Biochemist: The target is a DUF3805 domain-containing protein from Bacillota: MKTYKLPCDWQISIPDNWQGEYDKDDGQCVFYPDNSDLTIRITPFHAERDGVPAPIEVMENAYIRTIPMSAKLRDAHLLNPDGFTVRMYEGTLLEEGKRVYVIYIGYYSAGELLSINVYGTNKTECEQALNIIKTVKMRCFENEKGDRGETI

The starting nanobody, numbered sequentially along its chain, is: QVQLVESGGGLVQAGASLRLSCAASGSISDSGMQFFGWYRQAPGKQRELVAAITVKNGGTNYADSVKGRFTISRDRAKNMVYLQMNSLKPEDTAVYYCNFLGLSYPGFDDSWGQGTQVTVSS

Backbone model:
């Protein structure tokens, strides 16, 4: 496992044989294995007004609007990062005649949103990717211990 | 902060159509995290998102209960947002609210109109 430093004080641990890159066109961190179409896309947001963080309801509503309203809410209790609300949805897309399974994950609190999408044509691989998502942390809770990760 | 004024509500019979309008004023960013939305709230129920449109690319999103019957659209030049409601049902009876939600690093905007009543008789 290799730890990546994400924007806005987030971090994630990724398997050593995965690739990690920043997609400038979409403003996202992208992680994927060598021999699969499985993809994790991560986008952090920060919002405040005059030094006051946006209310948690604003961050929640922004997250929900990025998700197809046909997507189904699912249980996310195993992804519960300390100090954040977690929501998880699932659905499918049709891309070039292929069914693509998608898991939509949002971690949010006042002024903070981490949007995580897991894409793949193999549902079992998408489900197993949740073990990687479980490693997501905000570095402020970890930096008291001097954590050092790779910057993406 | 964006200001919003809704109009076009009324009393109609089931199967009829209505078009709601939302006049927006103020500065609006073209970033992809900016949305106009129509919400509705029936008596004794929680407010629910019905339709949304993304400012940047015009992408639309609909609740299953209205898909195929309602259309959200935007006139960028007039700064207007519309909700065309066709094949109205009694369960569509609610106060309808226009909303603008924007995250602009570091700022944000979560603005609401006053609401317009839609009543659909059976």
């Amino acid at each position: 496992m290799k730890t990546y430093k994400l924007p806005c004080d987030w971090q994630i641990s990724i398997p050593d044989n995965w690739q990690g890159e920043y997609d400038k066109d979409d403003g996202q961190c992208v992680f994927y294995p060598d021999n699969s179409d499985l993809t994790i896309r991560i986008t952090p947001f920060h919002a405040e007004r005059d030094g006051v963080p946006a209310p948690i309801e604003v961050m929640e509503n922004a997250y929900i609007r990025t998700i197809p309203m046909s997507a189904k809410l699912r249980d996310a209790h195993l992804l519960n990062p300390d100090g954040f609300t977690v929501r998880m949805y699932e659905g499918t897309l049709l891309e070039e005649g292929k069914r693509v399974y998608v898991i939509y994950i949002g971690y949010y609190s006042a002024g903070e949103l981490l949007s995580i999408n897991v894409y793949g044509t193999n549902k079992t691989e998408c489900e197993q990717a949740l073990n990687i998502i479980k490693t997501v942390k905000m570095r402020c809770f970890e930096n008291e211990k001097g954590d050092r990760g790779e910057t993406i | 902060q964006v200001q919003l004024v809704e109009s076009g509500g009324g009393l109609v019979q089931a199967g009829a159509s209505l078009r709601l309008s939302c006049a927006a004023s103020g500065s609006i960013s073209d970033s992809g995290m900016q949305f106009f939305g129509w919400y509705r709230q029936a008596p004794g129920k929680q407010r629910e998102l019905v339709a949304a449109i993304t400012v940047k690319n015009g992408g639309t999103n609909y609740a299953d209960s209205v898909k195929g019957r309602f259309t959200i659209s935007r006139d960028r030049a007039k700064n207007m947002v519309y909700l065309q409601m066709n094949s109205l049902k009694p369960e569509d009876t609610a106060v309808y609210y226009c909303n603008f939600l924007g995250l602009s690093y570091p700022g944000f905007d979560d603005s609401w109109g006053q609401g317009t009543q839609v009543t659909v008789s059976s």

Structural biologist: Nothing here is measured in a lab; structures and outcomes alike are computed predictions.

Biochemist: The first step mutates the binder's CDR3 loop with Leu103→Thr and Phe108→Leu. Leu103 touches target Phe45, Met59 and Ala62, while Phe108 lies against target residues 47–49, Ala54, Pro55 and Val58. How does this stack up against the start?

Structural biologist: Far behind in predicted binding, with no reliable placement on the target. Shrinking two hydrophobic side chains probably costs packing, though their effects can't be separated here.

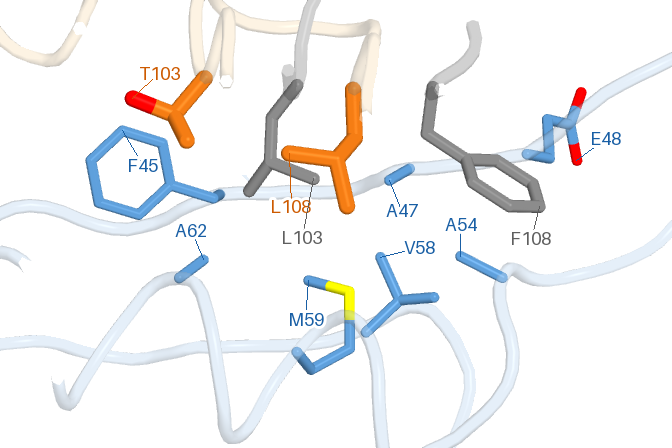
Leu103→Thr and Phe108→Leu, with old side chains gray, new ones orange, and target residues including Phe45 and Val58 blue. In every panel, a dashed line is a polar contact in that particular model; the description keeps to bonds found in a majority of the models.

Biochemist: Binder Asn99 hydrogen-bonds to target Arg65. Is Asn99→Ser an improvement or a regression?

Structural biologist: Neither; predicted binding is on par. Serine keeps that bond, so either small polar residue seems adequate. The starting design remains the current lead.

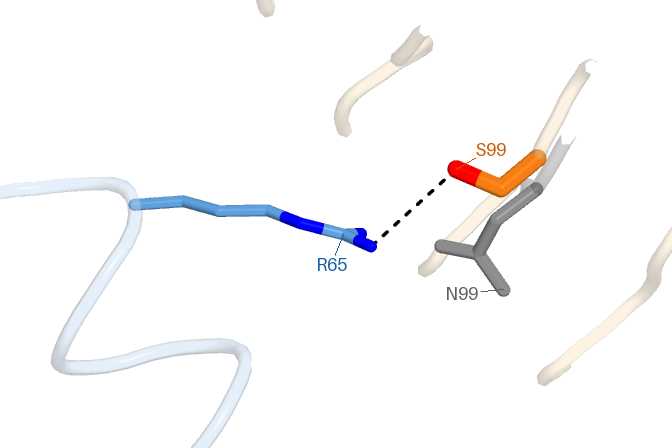
Asn99→Ser beside target Arg65.

Biochemist: Binder Tyr105 rests against target His46. Suppose I claim Tyr105→Val binds better. Do you agree?

Structural biologist: I disagree; it is predicted to bind worse. No dependable bound arrangement emerges, so contacts can't explain why.

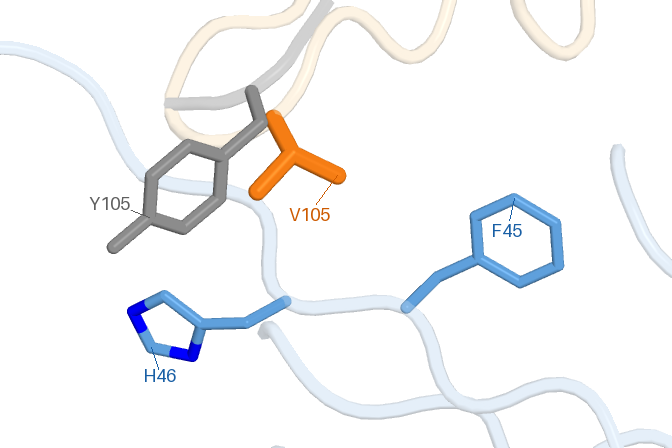
Tyr105→Val near target Phe45 and His46.

Biochemist: Binder Leu101 meets Asn61, Ala62 and Arg65 on a target helix. Does the nanobody bind better with Leu101→Trp?

Structural biologist: No, the prediction is far worse, and its position on the target becomes uncertain. Tryptophan is probably too bulky to fit against the helix.

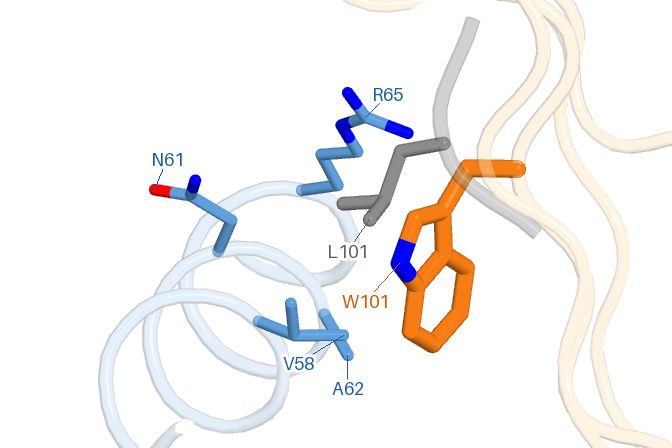
Leu101→Trp with target Val58, Asn61, Ala62 and Arg65.

Biochemist: In CDR1, Phe35 leans on target Arg65. How does Phe35→Ile compare with the current lead?

Structural biologist: It comes out ahead in predicted binding and is carried forward. Isoleucine still touches Arg65, while binder Lys56 gains a hydrogen bond to target Asp25's backbone and binder Pro106 settles against target Glu48. The smaller side chain may let the loops seat more closely.

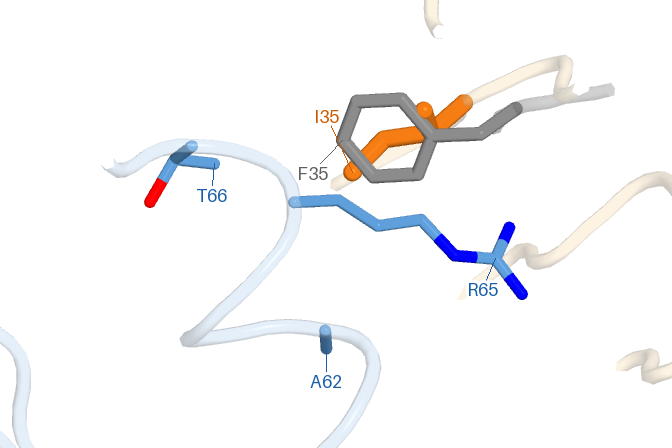
Phe35→Ile with target Ala62, Arg65 and Thr66.

Biochemist: Next come Leu103→Ile and Pro106→Lys. Binder Leu103 contacts target Phe45, Met59 and Ala62; Pro106 touches target Glu48 and shares a backbone hydrogen bond with it. Improvement or regression?

Structural biologist: A predicted improvement, so both join the current lead. Ile103 adds target Ala47, while Lys106 only grazes Glu48. Binder Ser104 and Gly107 now bond backbone to backbone with Glu48, as Tyr105 does with target His46. Binder Lys56 loses its bond, and Asp110 its packing against target Val58. Fuller pairing with the target strand may explain the gain, but neither mutation can take sole credit.

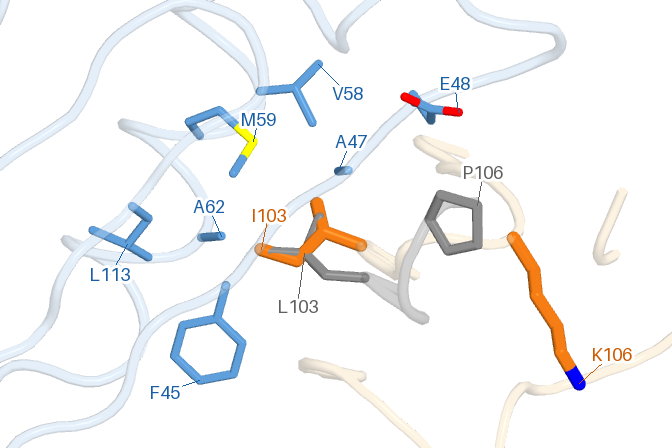
Leu103→Ile and Pro106→Lys with target Phe45, Ala47, Glu48, Met59 and Ala62.

Biochemist: Lys56 in CDR2 now just brushes target residues 25–27, and Gly107 has that backbone bond. I claim Lys56→Arg with Gly107→Ile binds better. Agree or disagree?

Structural biologist: Disagree; modelled binding is far worse. Arg56 bonds to the backbones of target Asp25 and Asp26, and Ile107 keeps its bond to target Glu48, but Ser104 loses its own. Replacing the flexible glycine may strain the loop, though arginine could contribute.

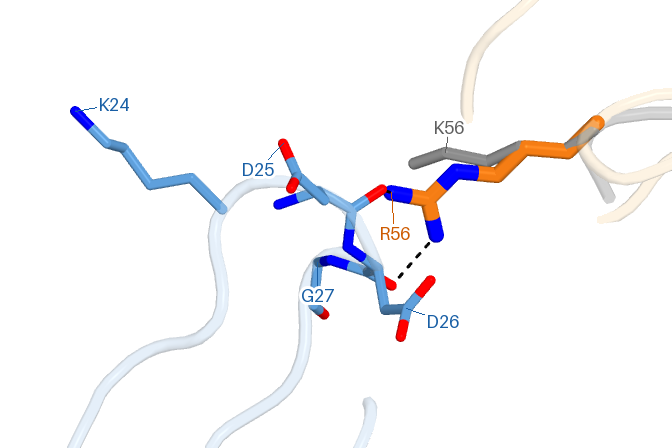
Lys56→Arg beside target Lys24, Asp25, Asp26 and Gly27.

Biochemist: In the current lead, Ser104 pairs with target Glu48's backbone. Is binding better with Ser104→Phe?

Structural biologist: No, it is expected to be far worse. Phenylalanine loses the bond and only skims target residues 46–48. Binder Asn61 also loses a bond to target Arg65's backbone. The bulky ring probably disturbs how the loop sits.

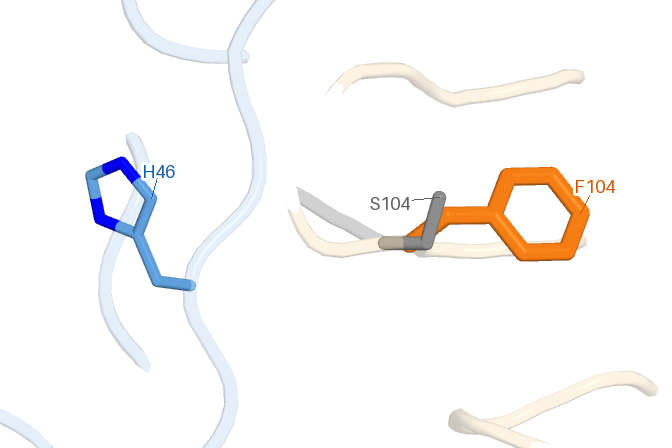
Ser104→Phe near target His46.

Biochemist: And how does Ser104→Arg, replacing the same backbone-bonded serine, stack up against the current lead?

Structural biologist: Behind it in predicted binding. The bond to target Glu48 disappears again, suggesting that large side chains here hinder pairing, whether charged or aromatic.

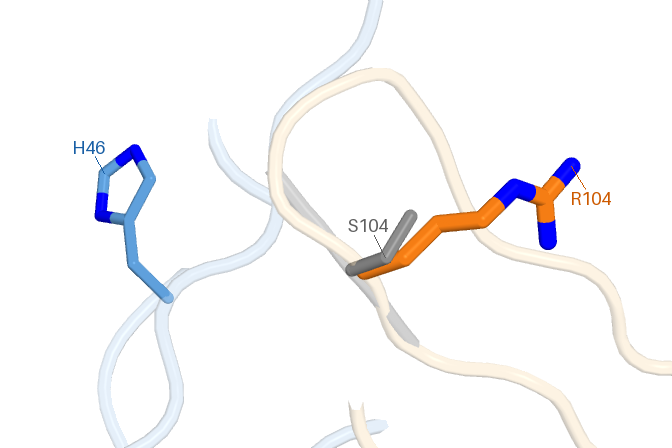
Ser104→Arg near target His46.

Biochemist: Now Phe108→Leu comes alone, replacing the binder ring that nestles against target Arg49, Ala54, Pro55 and Val58. Improvement or regression?

Structural biologist: A large predicted regression, with no trustworthy bound arrangement. Leucine is hydrophobic too, so this patch probably needs a broad, flat ring. This mutation could account for the first step's loss, leaving the effect of Thr103 unknown.

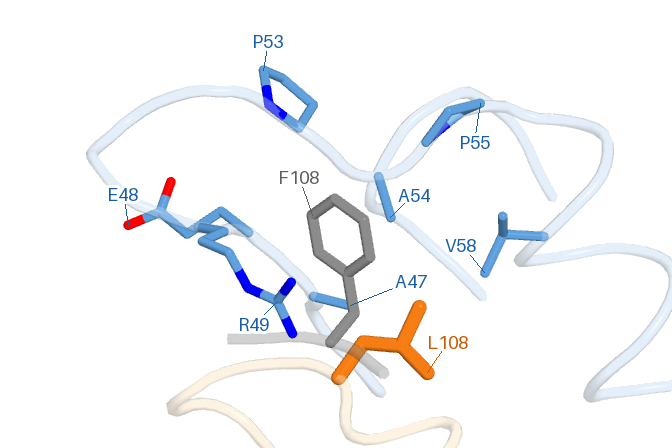
Phe108→Leu with target Arg49, Ala54, Pro55 and Val58.

Biochemist: Take Leu101→Ile with Tyr105→Pro. Binder Leu101 lies on the target helix, and Tyr105 bonds to target His46's backbone. Would you agree that this variant binds better?

Structural biologist: Agreed, it is predicted to, and both mutations are kept. Ile101 retains the helix contacts and adds target Val58, and binder Lys56 regains its bond to target Asp25. Pro105, which has no backbone NH, loses the His46 bond and makes only slight contact. Broader packing or a stiffer loop may outweigh that loss; neither is isolated.

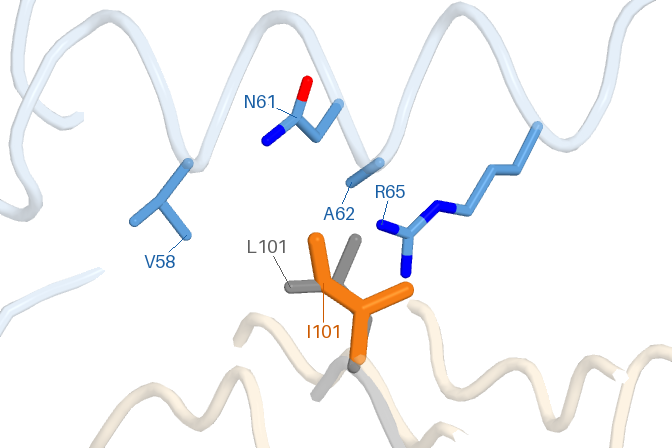
Leu101→Ile with target Val58, Asn61, Ala62 and Arg65.

Biochemist: Binder Gly107 bonds to target Glu48, and Phe108 covers the patch around target Pro55. Does Gly107→Asp with Phe108→Tyr bind better?

Structural biologist: No, computed binding is about the same, so the current lead stands. Asp107 keeps the backbone bond and adds a salt bridge to target Arg49, while Tyr108 preserves the ring's contacts. Binder Lys56 loses its bond. Gains and losses may cancel.

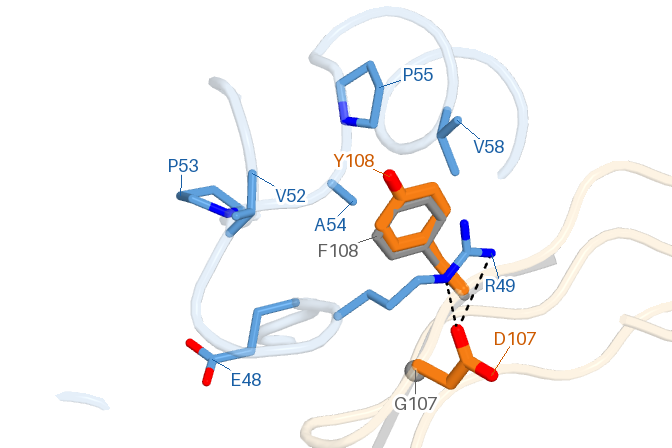
Gly107→Asp and Phe108→Tyr with target Glu48, Arg49, Pro55 and Val58.

Biochemist: Ser31 in CDR1 has no stable target contact, and Asp110 in CDR3 hardly reaches target Asn61 and Arg65. Where does Ser31→Asn with Asp110→Thr stand?

Structural biologist: Behind the current lead, by prediction. Asn31 finds no lasting partner, Thr110 grazes target Val58, and binder Ala63 gains contact with target Met69. These contacts don't explain the decline.

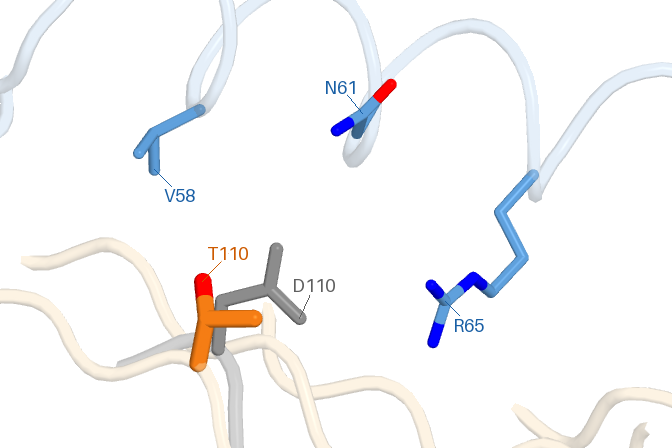
Asp110→Thr with target Val58, Asn61 and Arg65.

Biochemist: Ser104→Gly with Phe108→Tyr changes the binder serine paired with target Glu48 and the ring beside target Pro55. Improvement or regression?

Structural biologist: A predicted regression, although both positions keep their contacts. Glycine may loosen the loop, or tyrosine may carry a cost that Asp107 offset earlier.

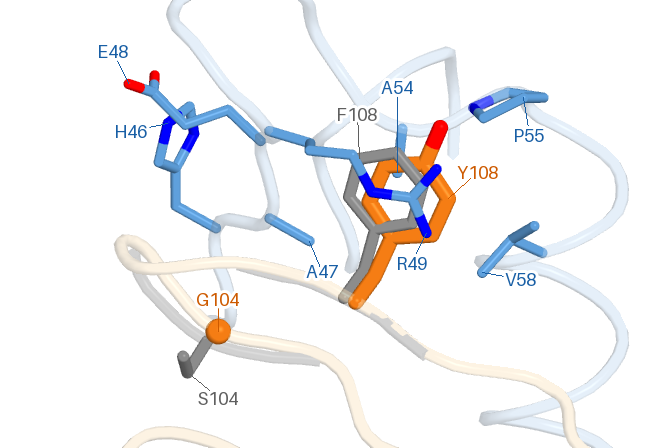
Ser104→Gly and Phe108→Tyr with target His46, Glu48, Arg49 and Pro55.

Biochemist: Binder Ser31 lacks a steady partner, and Ala52 in CDR2 only brushes target Arg65. My claim is that Ser31→Ile with Ala52→Arg binds better. Agree?

Structural biologist: No, predicted binding is far worse. Ile31 stays unengaged. Arg52 hydrogen-bonds to the backbone of target residues 65–67, but binder Tyr39 loses its packing against Arg65, and binder Asn61 loses its bond to target Ile67 and its packing against Met69. The long arginine probably crowds out existing contacts, though Ile31 may contribute.

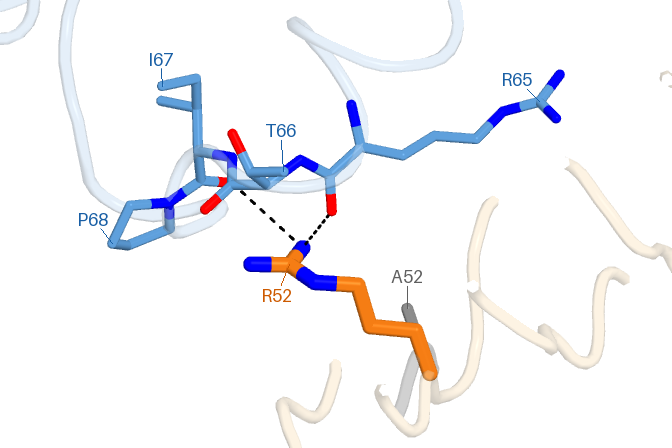
Ala52→Arg with target Arg65, Thr66, Ile67 and Pro68.

Biochemist: Which design is best overall?

Structural biologist: The one carrying Phe35→Ile, Leu101→Ile, Leu103→Ile, Tyr105→Pro and Pro106→Lys. It is predicted to bind far better than the start, with a confidently modelled interface: QVQLVESGGGLVQAGASLRLSCAASGSISDSGMQIFGWYRQAPGKQRELVAAITVKNGGTNYADSVKGRFTISRDRAKNMVYLQMNSLKPEDTAVYYCNFIGISPKGFDDSWGQGTQVTVSS

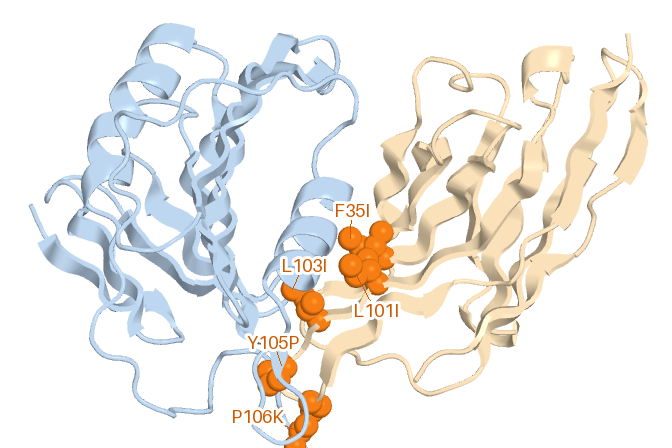
The final complex, with the target pale blue, the binder pale orange and side chains that differ from the start as orange spheres.

Biochemist: So what does this target want from a binder?

Structural biologist: The predictions favor closely fitting hydrophobic side chains in CDR3: Ile101 against the target helix, Ile103 between that helix and target Phe45 and Ala47, and an aromatic ring at 108 against target Ala54, Pro55 and Val58. They also favor a loop that pairs its backbone with target Glu48 through binder positions 104 and 107, with serine preferred at 104.

Around target Arg65, they favor Ile35 for packing, with hydrogen bonds from framework Tyr39 and a small polar residue at 99. Binder Met33 covers target Phe45, Ala62 and Thr66, while binder Leu49 and Asn61 hold the target loop around Met69.

They disfavor tryptophan at binder position 101, bulk at 104, valine at 105, leucine at 108 and probably arginine at 52. Extra hydrogen bonds seem a poor trade when existing contacts are lost along the way.